Our target was a DUF2960 domain-containing protein from Ferrimonadaceae.

Its sequence: MALKLQYTYKGHTKVVGYANDKHHSMFEAAAAAEGLDLKRYQMLEQQVQMSTRDKKAHRDFRDNYFRDLGFSDIQVIRDEA

The starting antibody Fv, with each chain numbered sequentially: VH: DVQLQESGPSLVKPSQTLSLTCSVTGDSSLLIFYSWIRKFPGNRLEYMGYVDWDGKAKYNPSLKSRISITRDTSKNQYYLDLNSVTTEDTATYYCANISLGYWGQGTLVTVSA VL: DIVLTQSPATLSVTPGNSVSLSCRASQSVSNRLHWYQQKSHESPRLLIKYASERASGIPSRFRGRGRGTRFRLSINSVETEDFGMYFCQQNNRFPLTFGGGTKLEIK

Backbone model:
């Protein structure tokens, strides 16, 4: 089953191949597709991981970070049609 | 890189409020959690609490009624206020981001009449 | 609060030899146990995060292992710069807590 990644980056919607075993999340995959380095994100996210177990805080931080990078509507879709 | 530096009084009288400032220099945008830790005589470490990037704070329950941690983003500073101190609050106080391993050099605060 | 008990309190070793430090948690902390070094007149330095992950710039002679309630920090071929205090710290439940420390000193 082939998976695709759909996302909007800086106003442009793209669809790329998605290999689930290559990336831990669709957010990592979207950043890789745009050639973005996530070292800074990982450093910031580590602070959330080590400071709180609140899942909403984790999700909100991730979503805000990727929105500030220019992403929206990141999703995995199936190429069945 | 980020540097943290504590400042404030080294001597506080019992029943007063201990107020410390942590100044953040370097790439301050790397920090999103702002913590205070203290080390008592005898090498016991206590995590006091934090304020986060959204301005929300969480405190060690042992200090809940006495502690306030706040920040001023425009000054790249954050603060500790500890009310109603006793001699048991004598300690070295660190501002830190323990997850990234950034610590200030520590400041000794003695509570004495 | 989760209590972390470190043993031994003091560990004397000749440089070149290897040591192992123990940290026991009063309840499971999963892998959320971290190790710090603190030398005299210095701030704590992060060595190991998440039980076994070396922090940036930490020499490979430092190794962590464990899960749940029992954790160990190993230092292979101790160097003179390694003497000082070692603390474990958990972040599985708030408040974050530290162990009482192990002093590593020259034999």
């Amino acid at each position: 089953m082939a998976l695709k990644l759909q996302y909007t980056y800086k106003g442009h919607t793209k669809v790329v191949g998605y290999a689930n075993d290559k990336h831990h999340s669709m957010f990592e995959a979207a950043a890789a597709a745009e050639g973005l380095d996530l070292k800074r994100y990982q450093m910031l996210e580590q602070q959330v991981q080590m400071s709180t177990r609140d899942k909403k805080a984790h999700r909100d931080f991730r979503d805000n970070y990727f929105r500030d990078l220019g992403f929206s509507d990141i999703q995995v879709i199936r190429d069945e049609a | 890189d980020v540097q943290l530096q504590e400042s404030g009084p080294s001597l506080v009288k019992p029943s007063q409020t201990l107020s410390l400032t942590c100044s953040v220099t370097g790439d301050s945008s790397l920090l999103i959690f702002y913590s205070w830790i203290r080390k008592f005589p005898g090498n016991r470490l206590e995590y006091m609490g934090y304020v986060d990037w959204d301005g929300k704070a969480k405190y060690n329950p042992s200090l809940k009624s006495r502690i306030s941690i706040t920040r001023d983003t425009s000054k790249n500073q954050y603060y500790l206020d500890l009310n109603s101190v006793t001699t048991e609050d004598t300690a070295t106080y660190y501002c830190a981001n323990i997850s990234l391993g950034y610590w200030g050099q520590g400041t000794l605060v003695t509570v004495s009449a | 609060d989760i209590v972390l008990t470190q043993s031994p309190a003091t560990l004397s070793v000749t440089p070149g030899n290897s040591v192992s430090l123990s940290c026991r948690a009063s309840q499971s902390v999963s892998n959320r146990l971290h190790w710090y070094q603190q030398k005299s007149h210095e701030s704590p330095r992060l060595l190991i995060k998440y039980a076994s992950e070396r922090a940036s710039g930490i020499p490979s002679r430092f190794r962590g292992r464990g899960r749940g309630t029992r954790f160990r920090l190993s230092i292979n071929s101790v160097e003179t710069e390694d003497f000082g205090m070692y603390f474990c710290q958990q972040n599985n439940r708030f408040p974050l807590t530290f162990g009482g420390g192990t002093k590593l000193e020259i034999k």

Nothing here was measured in an experiment; every structure and every effect on binding is a computational prediction.

We began with heavy I32F/Y50I/S99N. Heavy I32 lay against the target's L44, Q47 and F61, Y50 grazed its S51 and T52, and S99 sat against its Q46, Q47 and M50. The variant's predicted grip on the target loosened. It could not be placed reliably, so no single mutation could be blamed, and the starting design remained the parent, our best so far.

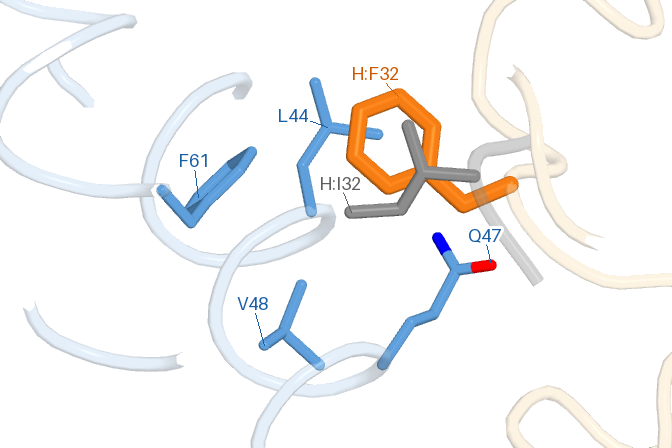
Heavy I32F beside the target's L44, Q47, V48 and F61, with the old side chain gray, the new one orange and target residues blue. The close-ups each come from a single predicted structure, whose polar contacts are dashed; the text counts only contacts that most of the models share.

Next came heavy S29F/S99N. S29 hydrogen-bonded to the target's R40, while S99 used its backbone to bond to Q46. The computed effect on binding was negative, and we kept the parent. Again the pose was uncertain. Both designs had contained S99N, which hinted that asparagine was too large for that spot, although it was never tested alone.

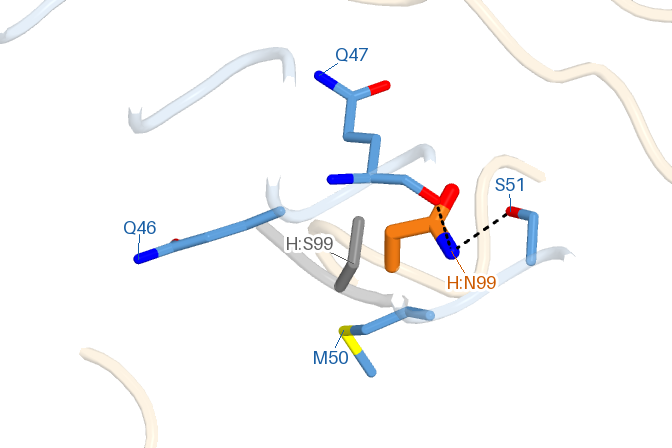
Heavy S99N with the target's Q46, Q47, M50 and S51.

Heavy N97L with light R32V replaced two hydrogen-bonding residues. N97 bonded to the target's Q47, and R32 bonded to the target's backbone at Q49 while resting against R53. Modeling suggested that the binder lost affinity, so the parent stayed. No trustworthy pose emerged, but hydrocarbon side chains cannot make such bonds, which may have been the cost.

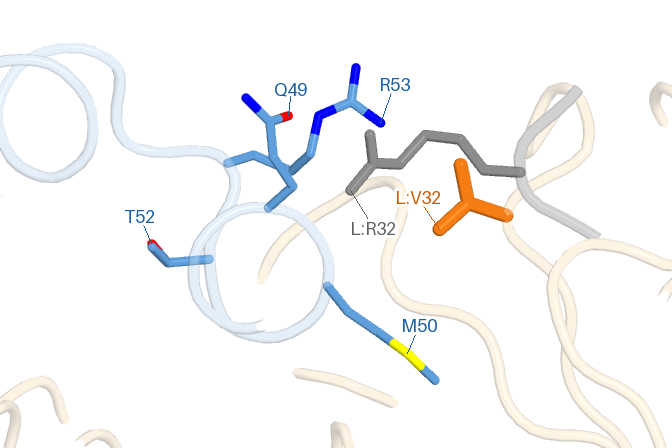
Light R32V with the target's Q49, M50, T52 and R53.

Then we had heavy S29D with light Y50F. The serine was bonded to the target's R40, and the tyrosine lay on its M50. The predicted grip neither tightened nor loosened, and the parent was retained. You might have expected a salt bridge, but heavy D29 only brushed R40. Light F50 kept M50 and reached Q49, suggesting that the ring mattered more than the hydroxyl, while heavy I32 and F33 shed some contacts.

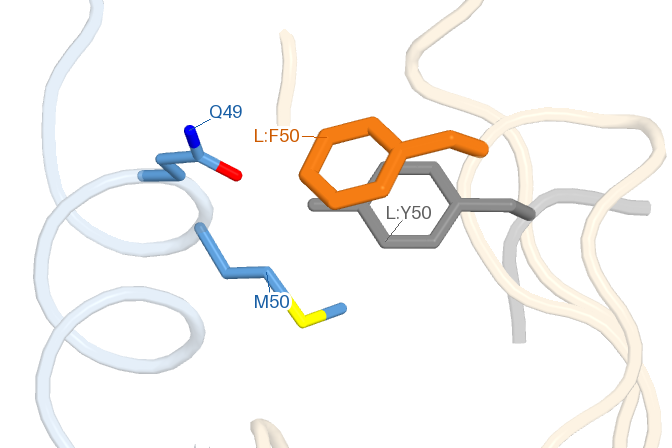
Light Y50F with the target's Q49 and M50.

In heavy L31Y/W53I, the leucine had scarcely touched the target's Q47, and the tryptophan had rested on its F61. The computed effect was strongly negative, and the parent stood. Without a reliable pose, we could only guess that F61 missed its aromatic partner, or that a tyrosine at heavy 31 crowded the loop.

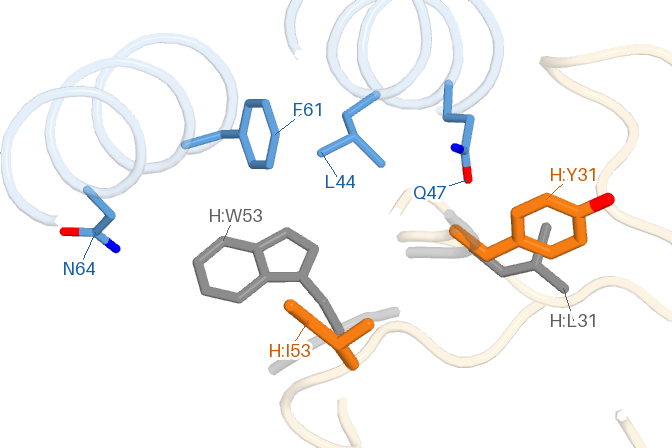
Heavy W53I and L31Y laid onto the parent's pose, with the target's L44, Q47, F61 and N64.

Heavy F33Y/S99A added a hydroxyl at one position and removed one at another. F33 covered the target's Q47, V48 and S51, and S99 sat against Q46, Q47 and M50. Modeling suggested that the binder gained affinity, and this became the parent. Both new residues kept that packing, although A99 lacked the backbone bond to Q46 in this model. Heavy W53 now reached the target's A57, and heavy L100 its Q46. The pair may simply have allowed a snugger fit.

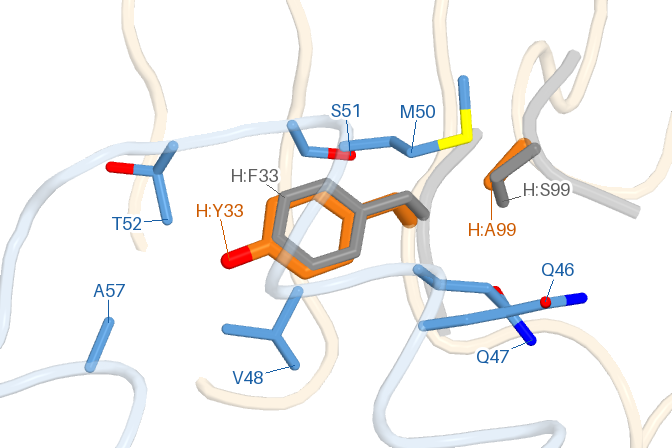
Heavy F33Y/S99A with the target's Q46, Q47, V48, M50, S51, T52 and A57.

On that background came heavy L31I/W53Y with light L96H. Heavy L31 grazed the target's Q47, W53 spanned V48, A57 and F61, and light L96 grazed M50. The predicted grip tightened, and all three mutations were carried forward. Heavy I31 remained peripheral, and Y53 held only F61, but light H96 settled against the target's S51 and heavy L30 against its R40. A smaller ring apparently sufficed at heavy 53, and histidine may have suited the polar serine, though the credit could not be divided.

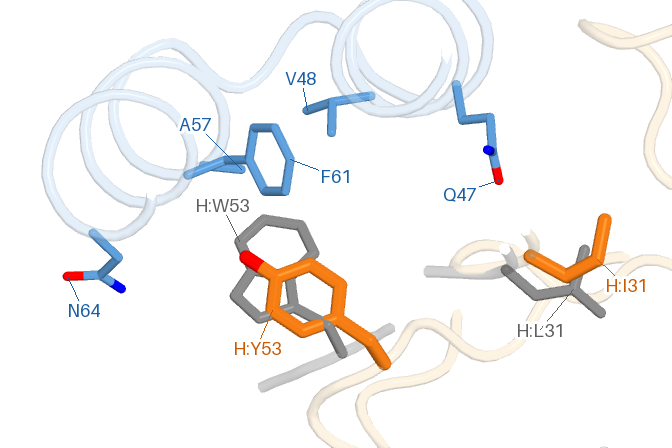
Heavy W53Y and L31I with the target's Q47, V48, A57, F61 and N64.

Heavy Y53R/L100V changed the ring on the target's F61 and the leucine on its M43 and Q47. The computed effect was negative, so we kept the parent. R53 on the heavy chain found no stable partner, and V100 hardly reached the leucine's former neighbors. The likely cause was lost nonpolar packing, since arginine was a poor match for a phenyl ring here and valine is a carbon shorter.

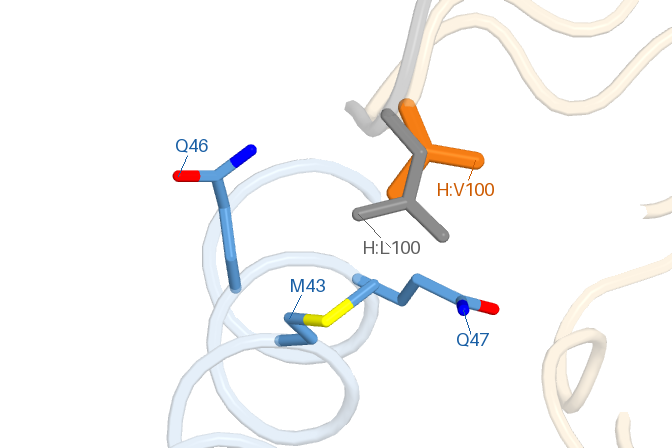
Heavy L100V with the target's M43, Q46 and Q47.

Heavy S28A/G55D involved two residues with no lasting contact with the target. Modeling suggested that the binder gained affinity, making this the new parent. Neither replacement made a lasting contact either, so the contacts did not explain the gain. An influence on loop shape was one possibility.

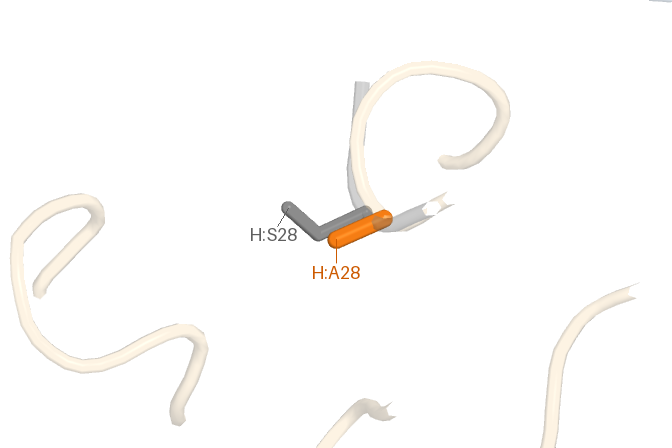
Heavy S28A, with no target residue near enough to draw.

We turned to light N91S/R93N. N91 hydrogen-bonded to the target's backbone at M50, while R93 had no steady partner. The predicted grip was about the same, and the parent stayed. Light S91 gave up the bond and only skimmed the target's M50 and R53, and N93 stayed clear. Light R32 picked up a bond to the M50 backbone, perhaps compensating.

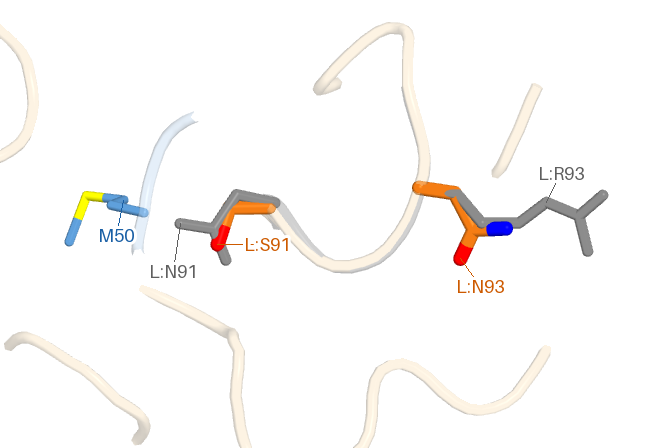
Light N91S/R93N with the target's M50.

Then came heavy D27E/Y33G with light N91H. Heavy D27 formed a salt bridge with the target's R40, Y33 covered Q47, V48 and S51, and light N91 bonded to the M50 backbone. The computed effect was strongly negative, and the design was set aside. Heavy E27 lost the bridge despite keeping the charge, G33 barely met Q47, and light H91 leaned on M50 without bonding. Heavy I32 and Y53 also came off the target's F61. Removing the ring may have unsettled that whole patch, but any of these losses could have contributed.

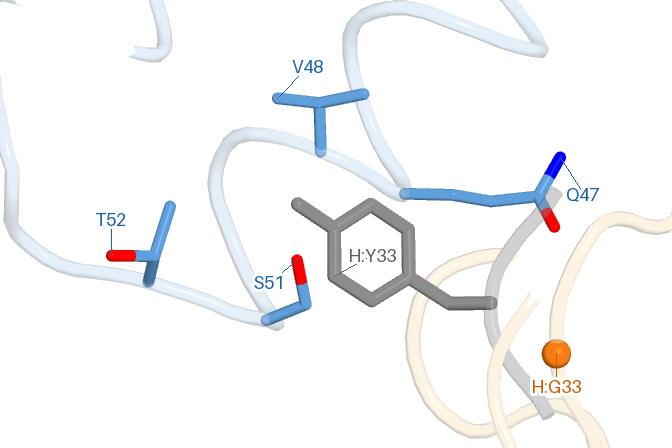
Heavy Y33G with the target's Q47, V48, S51 and T52.

Heavy I32F with light N91L altered the isoleucine against the target's L44, Q47 and F61, and the asparagine bonded to its M50. Modeling suggested that the binder lost a great deal of affinity, and the parent stood. Heavy F32 kept L44, F61 and a backbone bond to Q47, but no longer packed against that glutamine. Light L91 touched M50 without a hydrogen bond. Since serine had also given up that bond in a neutral design, extra bulk at either position seemed the likelier problem.

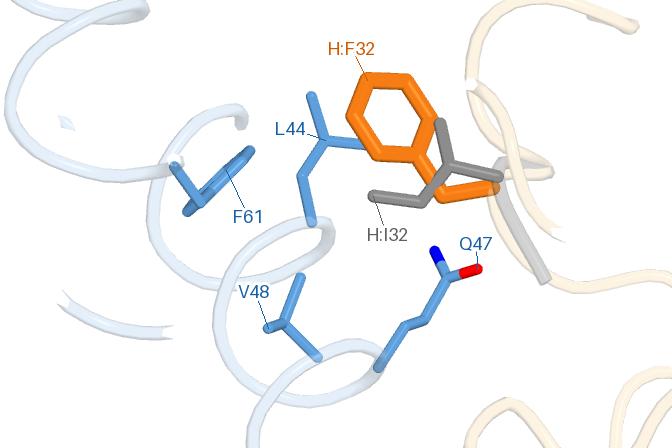
Heavy I32F with the target's L44, Q47, V48 and F61.

Heavy Y33Q with light R32Q put glutamines in place of the ring over the target's Q47, V48 and S51, and the arginine bonded to its Q49 backbone. The predicted grip loosened, so the parent stayed. Heavy Q33 gained a hydrogen bond to S51 but lost V48, and light Q32 still touched the target's R53 but lost the bond to Q49. Apparently a new bond, and relief from having two positive charges close together, did not repay those losses.

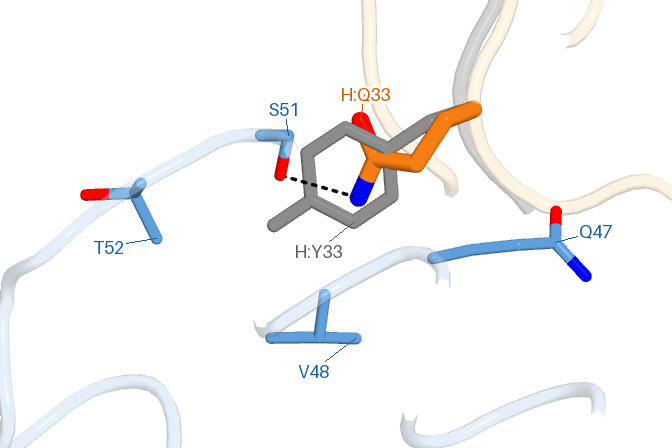
Heavy Y33Q with the target's Q47, V48, S51 and T52.

In heavy I98L with light S30G/R93N, none of the original residues had a steady contact with the target. The computed effect was neutral, and we kept the parent. The replacements also stayed clear, which probably explained the tolerance, and light N92 merely added some packing on the target's R53.

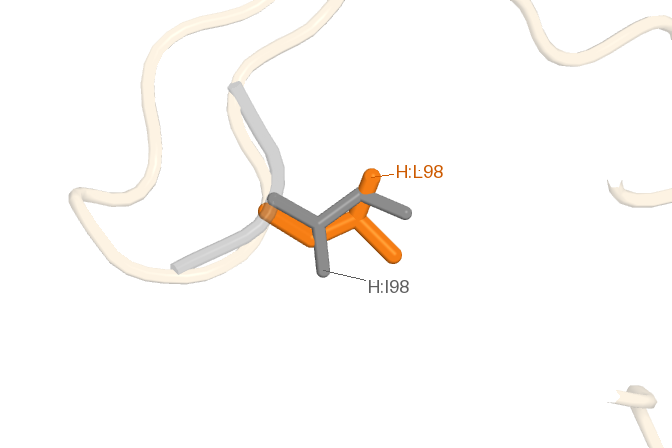
Heavy I98L, with no target residue within drawing range.

Heavy Y34W/D54K likewise changed residues that made no persistent contact. Modeling suggested that the binder retained its affinity, and the parent was unchanged. Heavy W34 stayed off the target, and K54 only brushed the target's D60, presumably too fleetingly for the opposite charges to help.

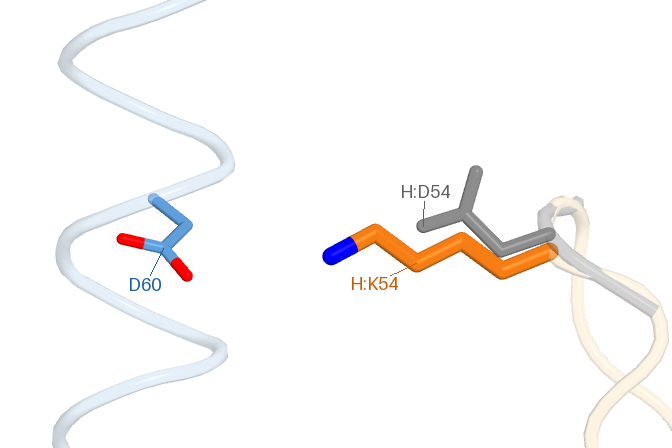
Heavy D54K with the target's D60.

The best design overall therefore carried heavy S28A/L31I/F33Y/W53Y/G55D/S99A and light L96H. It was predicted to bind far better than the starting antibody, with a confidently modeled interface.

Its sequence: VH: DVQLQESGPSLVKPSQTLSLTCSVTGDASLIIYYSWIRKFPGNRLEYMGYVDYDDKAKYNPSLKSRISITRDTSKNQYYLDLNSVTTEDTATYYCANIALGYWGQGTLVTVSA VL: DIVLTQSPATLSVTPGNSVSLSCRASQSVSNRLHWYQQKSHESPRLLIKYASERASGIPSRFRGRGRGTRFRLSINSVETEDFGMYFCQQNNRFPHTFGGGTKLEIK

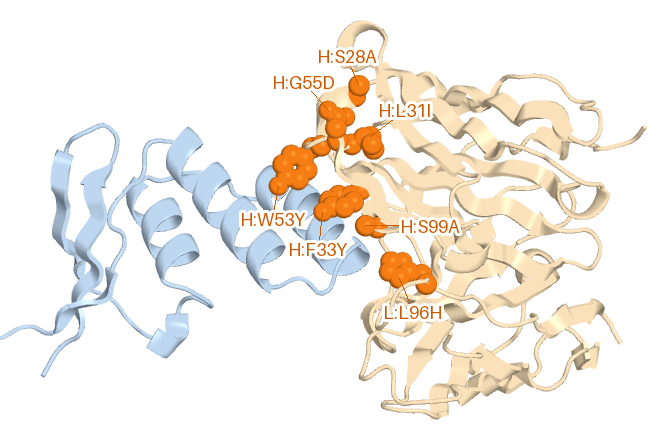
The final complex, with the target pale blue, the binder pale orange and side chains that differ from the start as orange spheres.

So what did this target want? The predictions favored close packing around its helix from R40 to S51, with Q47 at the center, held by the backbones of heavy L30, I32 and Y33 and by heavy N97. They favored isoleucine at heavy 32 against L44 and F61, an aromatic ring at heavy 33 over V48 and S51, and another at heavy 53 on F61. A small residue suited heavy 99, where the best design's alanine regained the backbone bond to Q46, and leucine at heavy 100 had the reach for M43.

Around that core, the favored design met the target's R40 with heavy D27 and S29, Q46 with light K49, and R53 with light N92. It surrounded M50 with light H34, a ring at light 50 and a compact polar residue at light 91, placed light H96 on S51, and kept light R32 for the Q49 backbone.

The predictions argued against extra bulk at heavy 32, heavy 99 and light 91, against giving up the rings at heavy 33 and 53, and against replacing light R32. Charges offered near the target's R40 or D60 brought no predicted gain. Because the mutations always came in groups, each of these preferences remained an inference.